# Designing a minibinder for a nuclear transport factor 2 family protein

The target is a nuclear transport factor 2 family protein from Burkholderiaceae.

Target sequence: MSENVIFVGEDYPAVRRTVEQYVRGLEAADFDMVANCFTADAFYSHGAYDPNLSTTRAEVIGRDNLLDMLKSKRRSRTWVHELQSFTVADGRCYLEGVLRETADGPLVASYVGCGSFDESGKLTRWVAYSSRPPVGAALEAS

Starting binder: MSREEKERRLAMFLSFLKQIVESGNYEDAKFALKVFGKVMGKPSEIADRIDEFVEEARKSDEFKEELAEIFLSD

Structure prediction before any mutation:
Amino acid sequence: MSENVIFVGEDYPAVRRTVEQYVRGLEAADFDMVANCFTADAFYSHGAYDPNLSTTRAEVIGRDNLLDMLKSKRRSRTWVHELQSFTVADGRCYLEGVLRETADGPLVASYVGCGSFDESGKLTRWVAYSSRPPVGAALEAS
Amino acid sequence: MSREEKERRLAMFLSFLKQIVESGNYEDAKFALKVFGKVMGKPSEIADRIDEFVEEARKSDEFKEELAEIFLSD
């Protein structure tokens, strides 16, 4: 996690732990860990798996369908999430960050995530967006 | 935050705000702009104009210059 993460809004440790678990599960390709971040009926959406071939978003309803989608479609990667800001307020959360090919390696993407959560801190909704190449790539490559 | 870092973060935000709006997720867009205002230290400058900017982002790219003027001002 970046030393320069900007935290805004309410202090809600359960949601922070859930989002950290989500990121950790993705990085380890532990898709059960990822799915367990979500409620049984959660809505999950992210950009197309290959935006050069299709702009159709990958969307599912339900934790079990999310798990099936991840296992069948998500390629294993060594990419490292580097969060830049995280906010919790009004039952919603929002994060911004970048992806690196490896720790201390070159930037490969930018991402944001928009979420909602229940009283236990599990995600009821997660809608993510990414950009490849990363937007603002000159932030540290130049 | 330096001017250069503000510009980089703004470029990222403007691109993603457009993507969020193009996906039809207007409430996410409103929340993201409110949050970004706080991140950039200008929450009051955009508080009464959030709906306006999201609607502008739906229609065109003209919101980008105006938000840049707000967020990059001293």

Every structure and binding effect here is a computer prediction, not a measurement.

## Binder helices 1 and 2 against the target's strands

Q: Is the binder mutant Arg9Ser/Ile20Gly predicted to be better than, worse than or tied with the starting baseline?

A: Worse. Ser9 gains a hydrogen bond to target Glu96, but Gly20 loses most of the contact that isoleucine makes with target Tyr129, and binder Phe16 shifts its packing. Glycine may also loosen the helix, though neither replacement is tested alone.

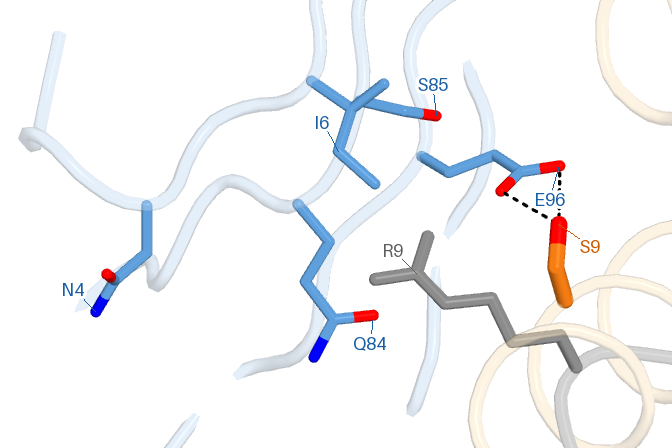
Arg9Ser near target Ile6, Ser85 and Glu96, with the old side chain gray, the new one orange and target residues blue. In every panel, a dashed line is a polar contact in that particular model; some don't hold up in repeat predictions, and the text doesn't count them.

Q: What would you expect from Asp28Gln?

A: Expect much weaker binding. Asp28, on helix 2, forms salt bridges with target Arg92 and Arg125. Neutral glutamine still rests against target Cys114 but engages neither arginine, and losing those polar links probably accounts for the drop.

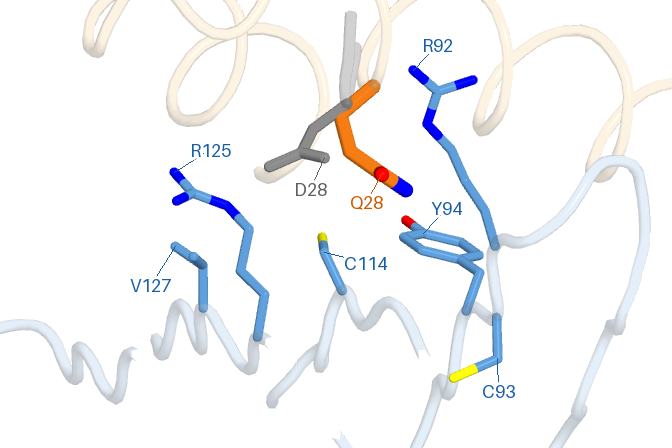
Asp28Gln beside target Arg92, Cys114 and Arg125.

Q: Would swapping the baseline for Ser15His/Ser23Glu improve predicted binding?

A: Yes, an improvement, and it becomes the baseline. His15 keeps serine's contact with target Val135, while the longer Glu23 stays against target Tyr129 and also reaches target Arg57. An acid plausibly suits that positive neighbor, but either replacement could be responsible.

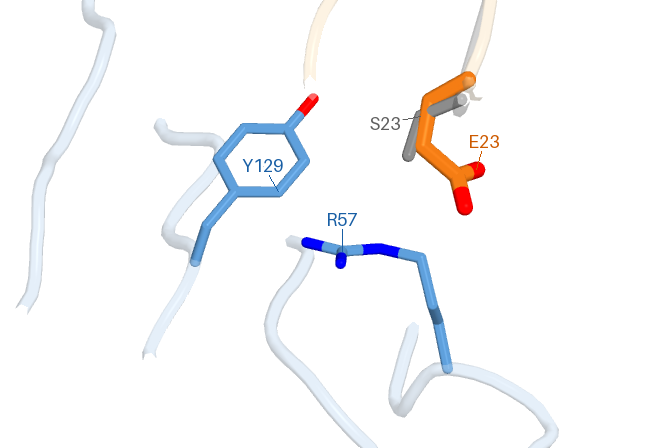
Ser23Glu with target Arg57 and Tyr129.

Q: How would you tag the prediction for Ala11Asn/Phe13Leu: better, worse or tie?

A: Tie, so the baseline stays. Both helix 1 positions are marginal here. Asn11, like alanine, only grazes the target around Val135, and Leu13 gives up faint contacts with target Tyr94 and Glu96. Binder His15 gains a hydrogen bond to target Ser131 while binder Met12 loses some packing, changes that may cancel.

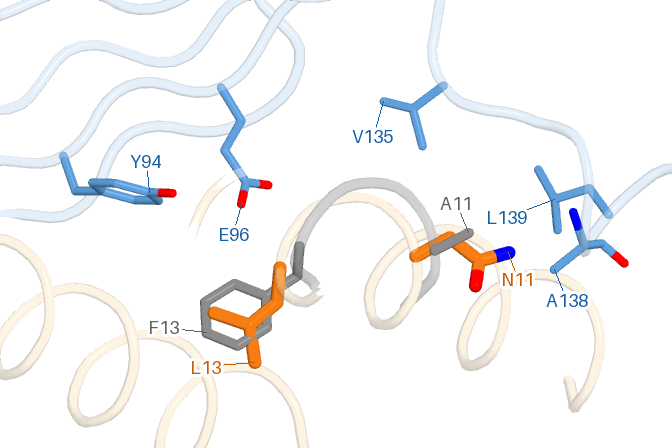
Ala11Asn/Phe13Leu near target Tyr94, Glu96 and Val135.

Q: What should happen to binding with Lys38Met?

A: Expect little change. Lys38, on helix 2, has no lasting partner in the baseline, whereas methionine settles against target Val8. The nonpolar match appears insufficient by itself, and binder Met12 loses touch with target Val135. The mutant is set aside.

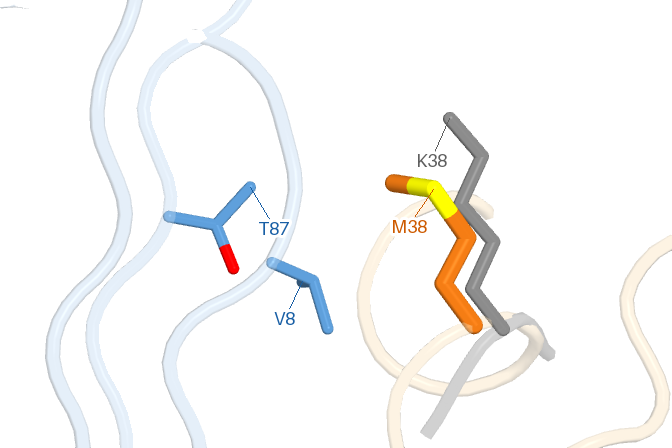
Lys38Met beside target Val8 and Thr87.

Q: Would Gln19Met/Glu23Asp improve on the baseline's modelled binding?

A: No, it is a lateral change. Met19 lies against target Tyr129 just as glutamine does. Asp23 adds a hydrogen bond to that tyrosine and a salt bridge to target Arg57, but also sits near the negative charge of target Glu59. That repulsion, along with reduced packing by binder Met12, may offset the gains.

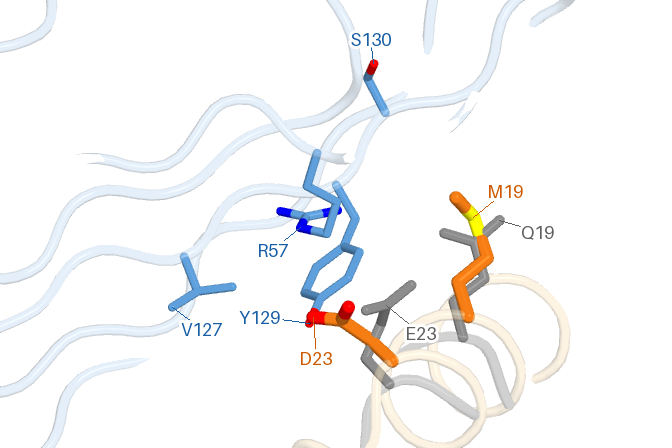
Gln19Met/Glu23Asp with target Arg57, Tyr129 and Ser130.

## The helix 1 face and positions beyond it

Q: Better, worse or tie: what is the prediction for Glu62Gly?

A: Tie. Position 62 lies in helix 5, where neither glutamate nor glycine keeps any contact with the target, so there is no interface interaction to lose.

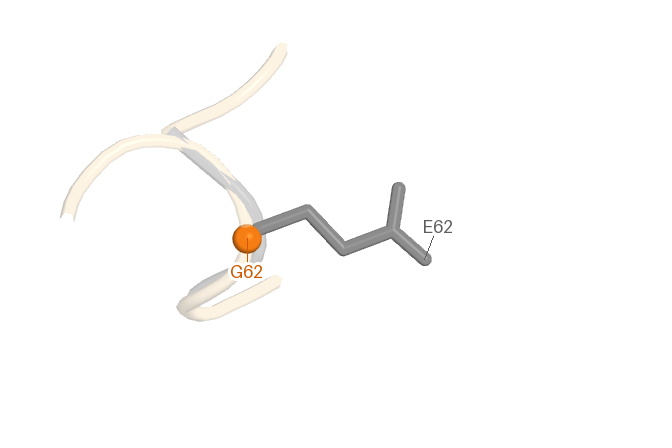
Glu62Gly, with no target residue close enough to draw.

Q: What would you expect if Phe16Gly/Val35Ile were applied to the baseline?

A: Expect roughly unchanged binding. The Phe16 ring spans target Ser110 to Val112 and Tyr129 to Ser131, whereas glycine merely brushes target Val112. Ile35 keeps valine's contacts with target Thr87 and Tyr94. New hydrogen bonds from binder Arg9, Gln19 and the Glu27 backbone may compensate, but the contacts do not really explain why so much packing can go. The baseline keeps Phe16 and Val35.

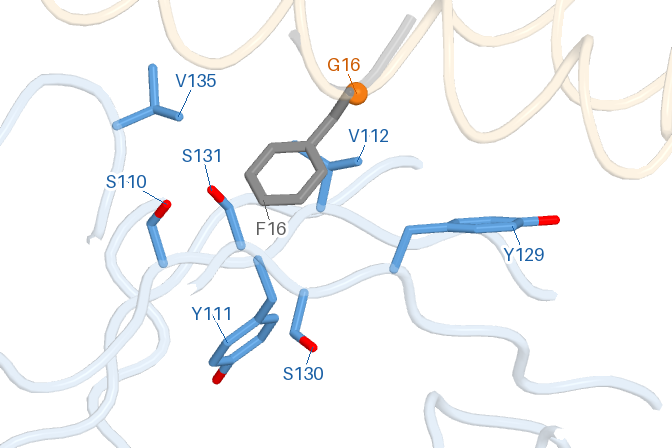
Phe16Gly among target Ser110, Val112, Tyr129 and Ser131.

Q: Would moving to Arg8Lys/Asn25Ser strengthen predicted binding?

A: No, a setback. Asn25, in the loop between helices 1 and 2, hydrogen-bonds to target Arg125 and Tyr129, and the shorter serine hardly reaches either. Lys8 trades a glancing contact with target Glu140 for packing against target Gly136. The lost loop bonds are the likelier cause, although the pair does not isolate them.

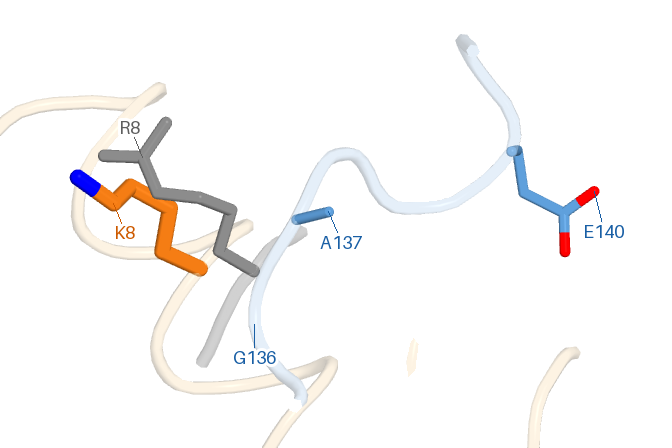
Arg8Lys near target Gly136, Ala137 and Glu140.

Q: Is Ile20Tyr/Glu23Asp computed to be better, worse or a tie?

A: A tie, and neither replacement is kept. Ile20 meets only target Tyr129, while Tyr20 also covers target Val112, Cys114 and Val127, hydrogen-bonding to the backbone of the last two. Asp23 again bonds with target Arg57 and Tyr129. The richer contacts bring no clear gain, perhaps because burying polar groups costs them their bonds to water.

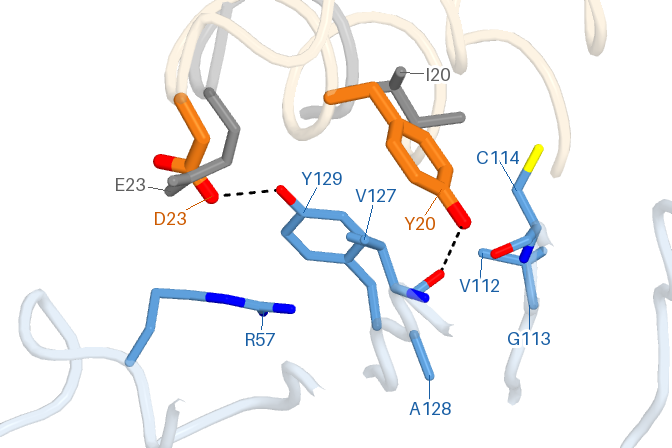
Ile20Tyr/Glu23Asp with target Arg57, Cys114, Val127 and Tyr129.

## Helix 2 and its surroundings

Q: What would you expect from Lys38Met/Val39Ile?

A: Expect stronger binding, probably, and this mutant becomes the baseline. Neither old side chain holds a steady contact, but Met38 now meets target Val8 and Ile39 meets target Ile6, as does binder Arg9. Since Lys38Met alone ties, the gain seems to need Ile39, alone or with methionine, to cover this nonpolar strand.

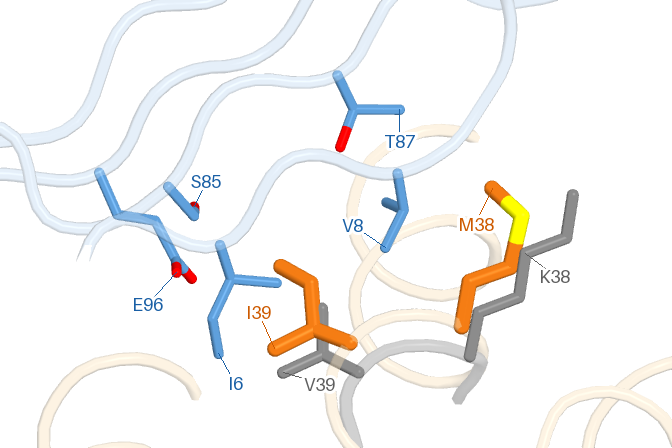
Lys38Met/Val39Ile beside target Ile6, Val8 and Ser85.

Q: Would trading this baseline for His15Ile/Asp28Phe improve modelled binding?

A: No, a setback. Phe28 spreads over a patch including target Tyr94, Cys114 and Tyr129, but forfeits the salt bridges to target Arg92 and Arg125. Ile15 retains target Val135 and loses target Ser131. Nonpolar packing seems a poor substitute for polar links at position 28, though Ile15 may share the blame.

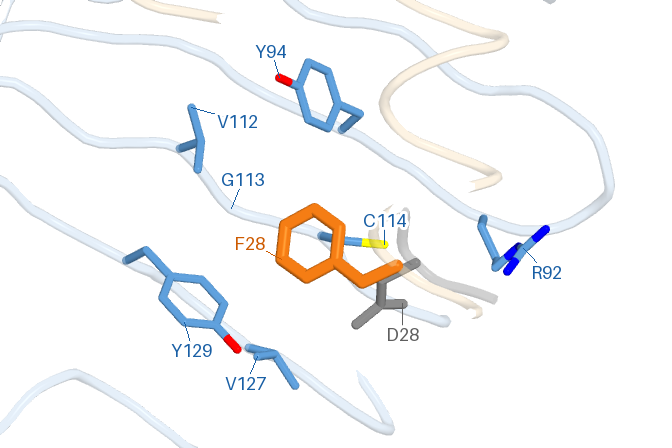
Asp28Phe among target Arg92, Tyr94, Cys114 and Tyr129.

Q: Which tag fits the prediction for Ile20Met: better, worse or tie?

A: Tie. Both side chains lean on target Tyr129, so they appear to do the same nonpolar job. Nearby, binder Glu23 exchanges packing for a salt bridge with target Arg57, and binder Asp28 gains a hydrogen bond to target Tyr129, without net benefit.

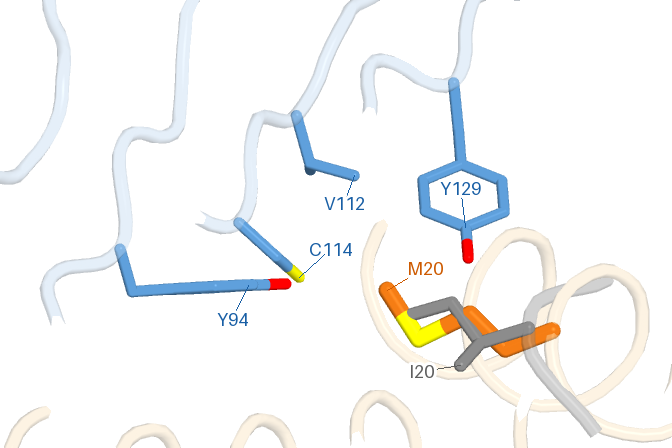
Ile20Met near target Val112, Cys114 and Tyr129.

Q: How would you expect binding to respond to Glu66Lys?

A: Expect it to stay about the same. The replacement reverses a charge, but on helix 5, where neither side chain has a regular partner on the target.

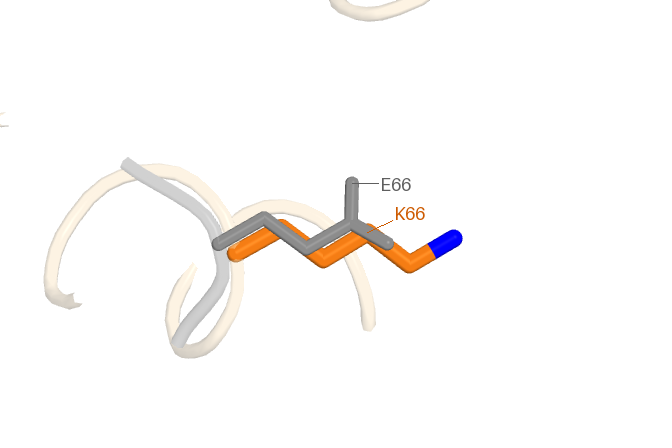
Glu66Lys, with no target residue within drawing distance.

Q: Would adopting Val35Ala improve predicted binding?

A: Yes, and Ala35 joins the baseline. Alanine keeps valine's contacts with target Thr87 and Tyr94, while other binder residues gain partners: Phe13 reaches target Tyr94, Phe31 target Thr87, and Ile39 target Ser85. This single replacement earns the credit, plausibly because a small, helix-friendly side chain lets its neighbors settle closer than branched valine does.

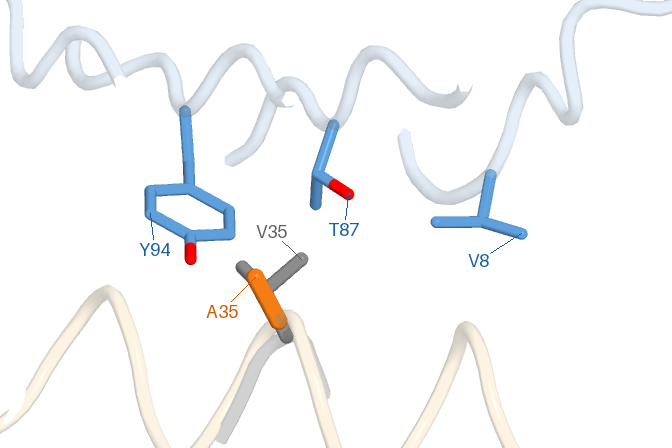
Val35Ala with target Val8, Thr87 and Tyr94.

Q: Is Asp28Gln/Phe31Val predicted to be better, worse or tied?

A: Worse. Gln28 hydrogen-bonds to the backbone of target Cys93 but again loses both salt bridges. Phe31 covers target Thr87, Ala89 and Arg92 through Tyr94, whereas the smaller valine reaches only the arginine. Asp28Gln is damaging alone in the starting design, so the separate cost of Val31 is unknown.

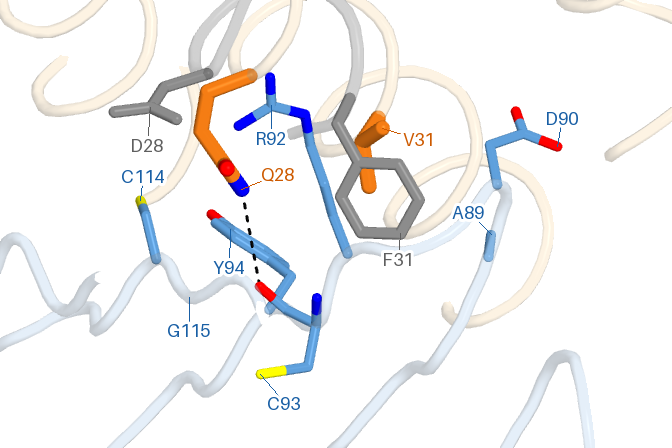
Asp28Gln/Phe31Val beside target Ala89, Arg92, Cys93 and Tyr94.

## The flanks near target Val135 and Ile6

Q: What would you expect with Arg8Glu/His15Tyr in place?

A: Expect roughly unchanged binding. Glu8 drops arginine's contact with target Gly136, while the larger Tyr15 ring touches target Ser131 as well as Val135. A small loss and a small gain on helix 1 may balance, and the baseline stands.

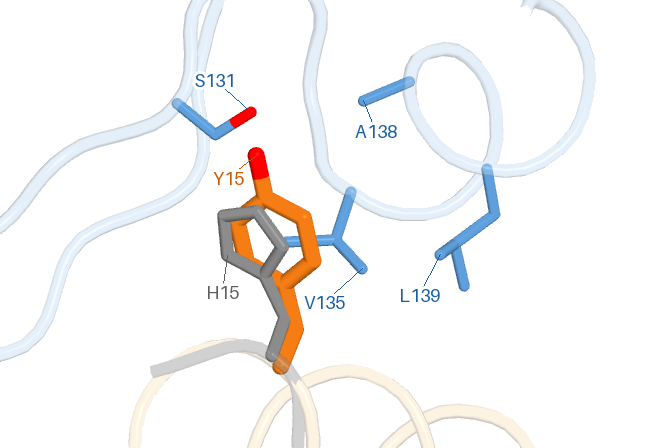
His15Tyr near target Ser131, Val135 and Leu139.

Q: Would switching to Asp28Asn/Ile39Met improve computed binding?

A: No, it is a sideways move. Asn28 loses the salt bridges yet hydrogen-bonds to target Arg92, a link that glutamine and phenylalanine do not make. Met39 keeps target Ile6 and exchanges target Ser85 and Tyr94 for Val8. Negative charge at position 28 thus seems dispensable if a polar link survives, although Met39 or a new salt bridge from binder Glu23 to target Arg57 could be compensating.

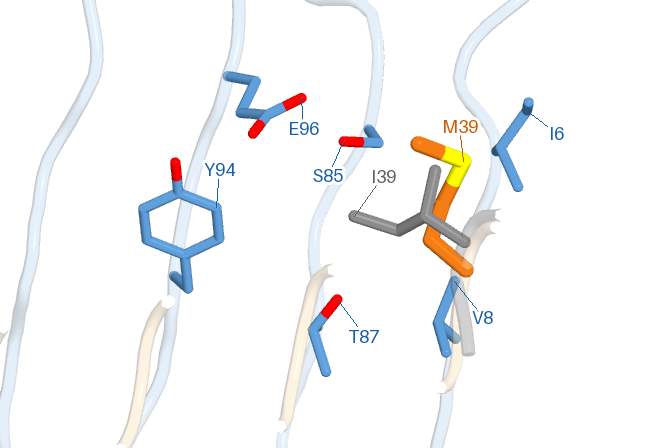
Ile39Met among target Ile6, Val8, Ser85 and Tyr94.

Q: How would you tag the prediction for Ile39Leu: better, worse or tie?

A: Tie, so isoleucine stays. Leucine holds on to target Ile6 and Ser85, adding target Val8 and losing target Tyr94, while binder Phe13 and Phe31 give up some packing. The site seems to accept more than one nonpolar shape.

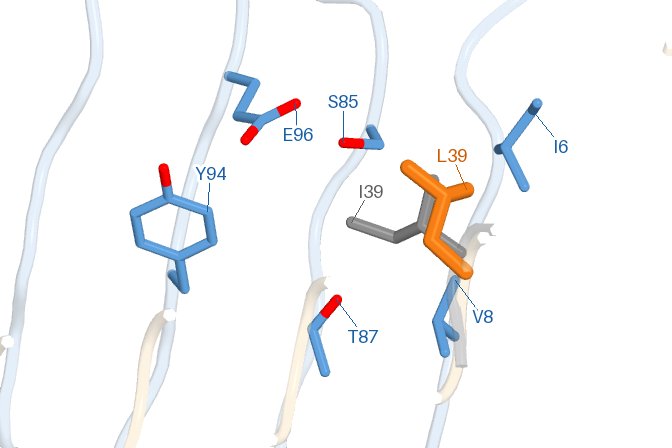
Ile39Leu with target Ile6, Val8, Ser85 and Tyr94.

## The whole interface

The best design carries Ser15His/Ser23Glu/Val35Ala/Lys38Met/Val39Ile. It is predicted to bind far better than the starting binder, and its interface is modelled with confidence.

Final binder: MSREEKERRLAMFLHFLKQIVEEGNYEDAKFALKAFGMIMGKPSEIADRIDEFVEEARKSDEFKEELAEIFLSD

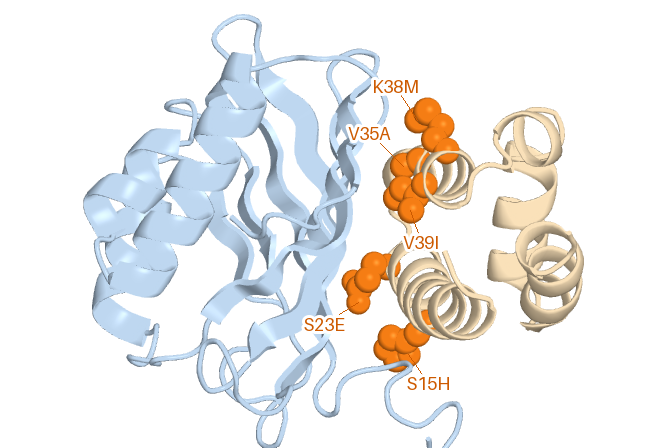
The final complex, with the target pale blue, the binder pale orange and side chains that differ from the start as orange spheres.

The predictions favor a binder that lays two helices across the target's strands and offers polar partners to target Arg92 and Arg125. The clearest case is binder position 28, best supported as aspartate, with asparagine tolerated in one paired mutant. Binder Asn25 appears to reinforce this polar patch.

Along binder helix 2, the favored pattern is a small alanine at 35 between the broad Phe31 ring and larger nonpolar residues at 38 and 39, which cover target Val8 and Ile6. Isoleucine and leucine serve about equally at 39. On helix 1, the predictions favor His15 together with Glu23, and a substantial hydrophobic side chain at 20 against target Tyr129. Binder Phe16 makes wide contact, yet a mutant lacking it ties, so contact alone does not prove importance.

The predictions argue against glutamine at 28 and, less certainly because they come in pairs, against phenylalanine at 28, glycine at 20, serine at 25 and valine at 31. They show no reward for the replacements on helix 5, or for simply adding contacts around positions 20 and 23 once the acid is in place.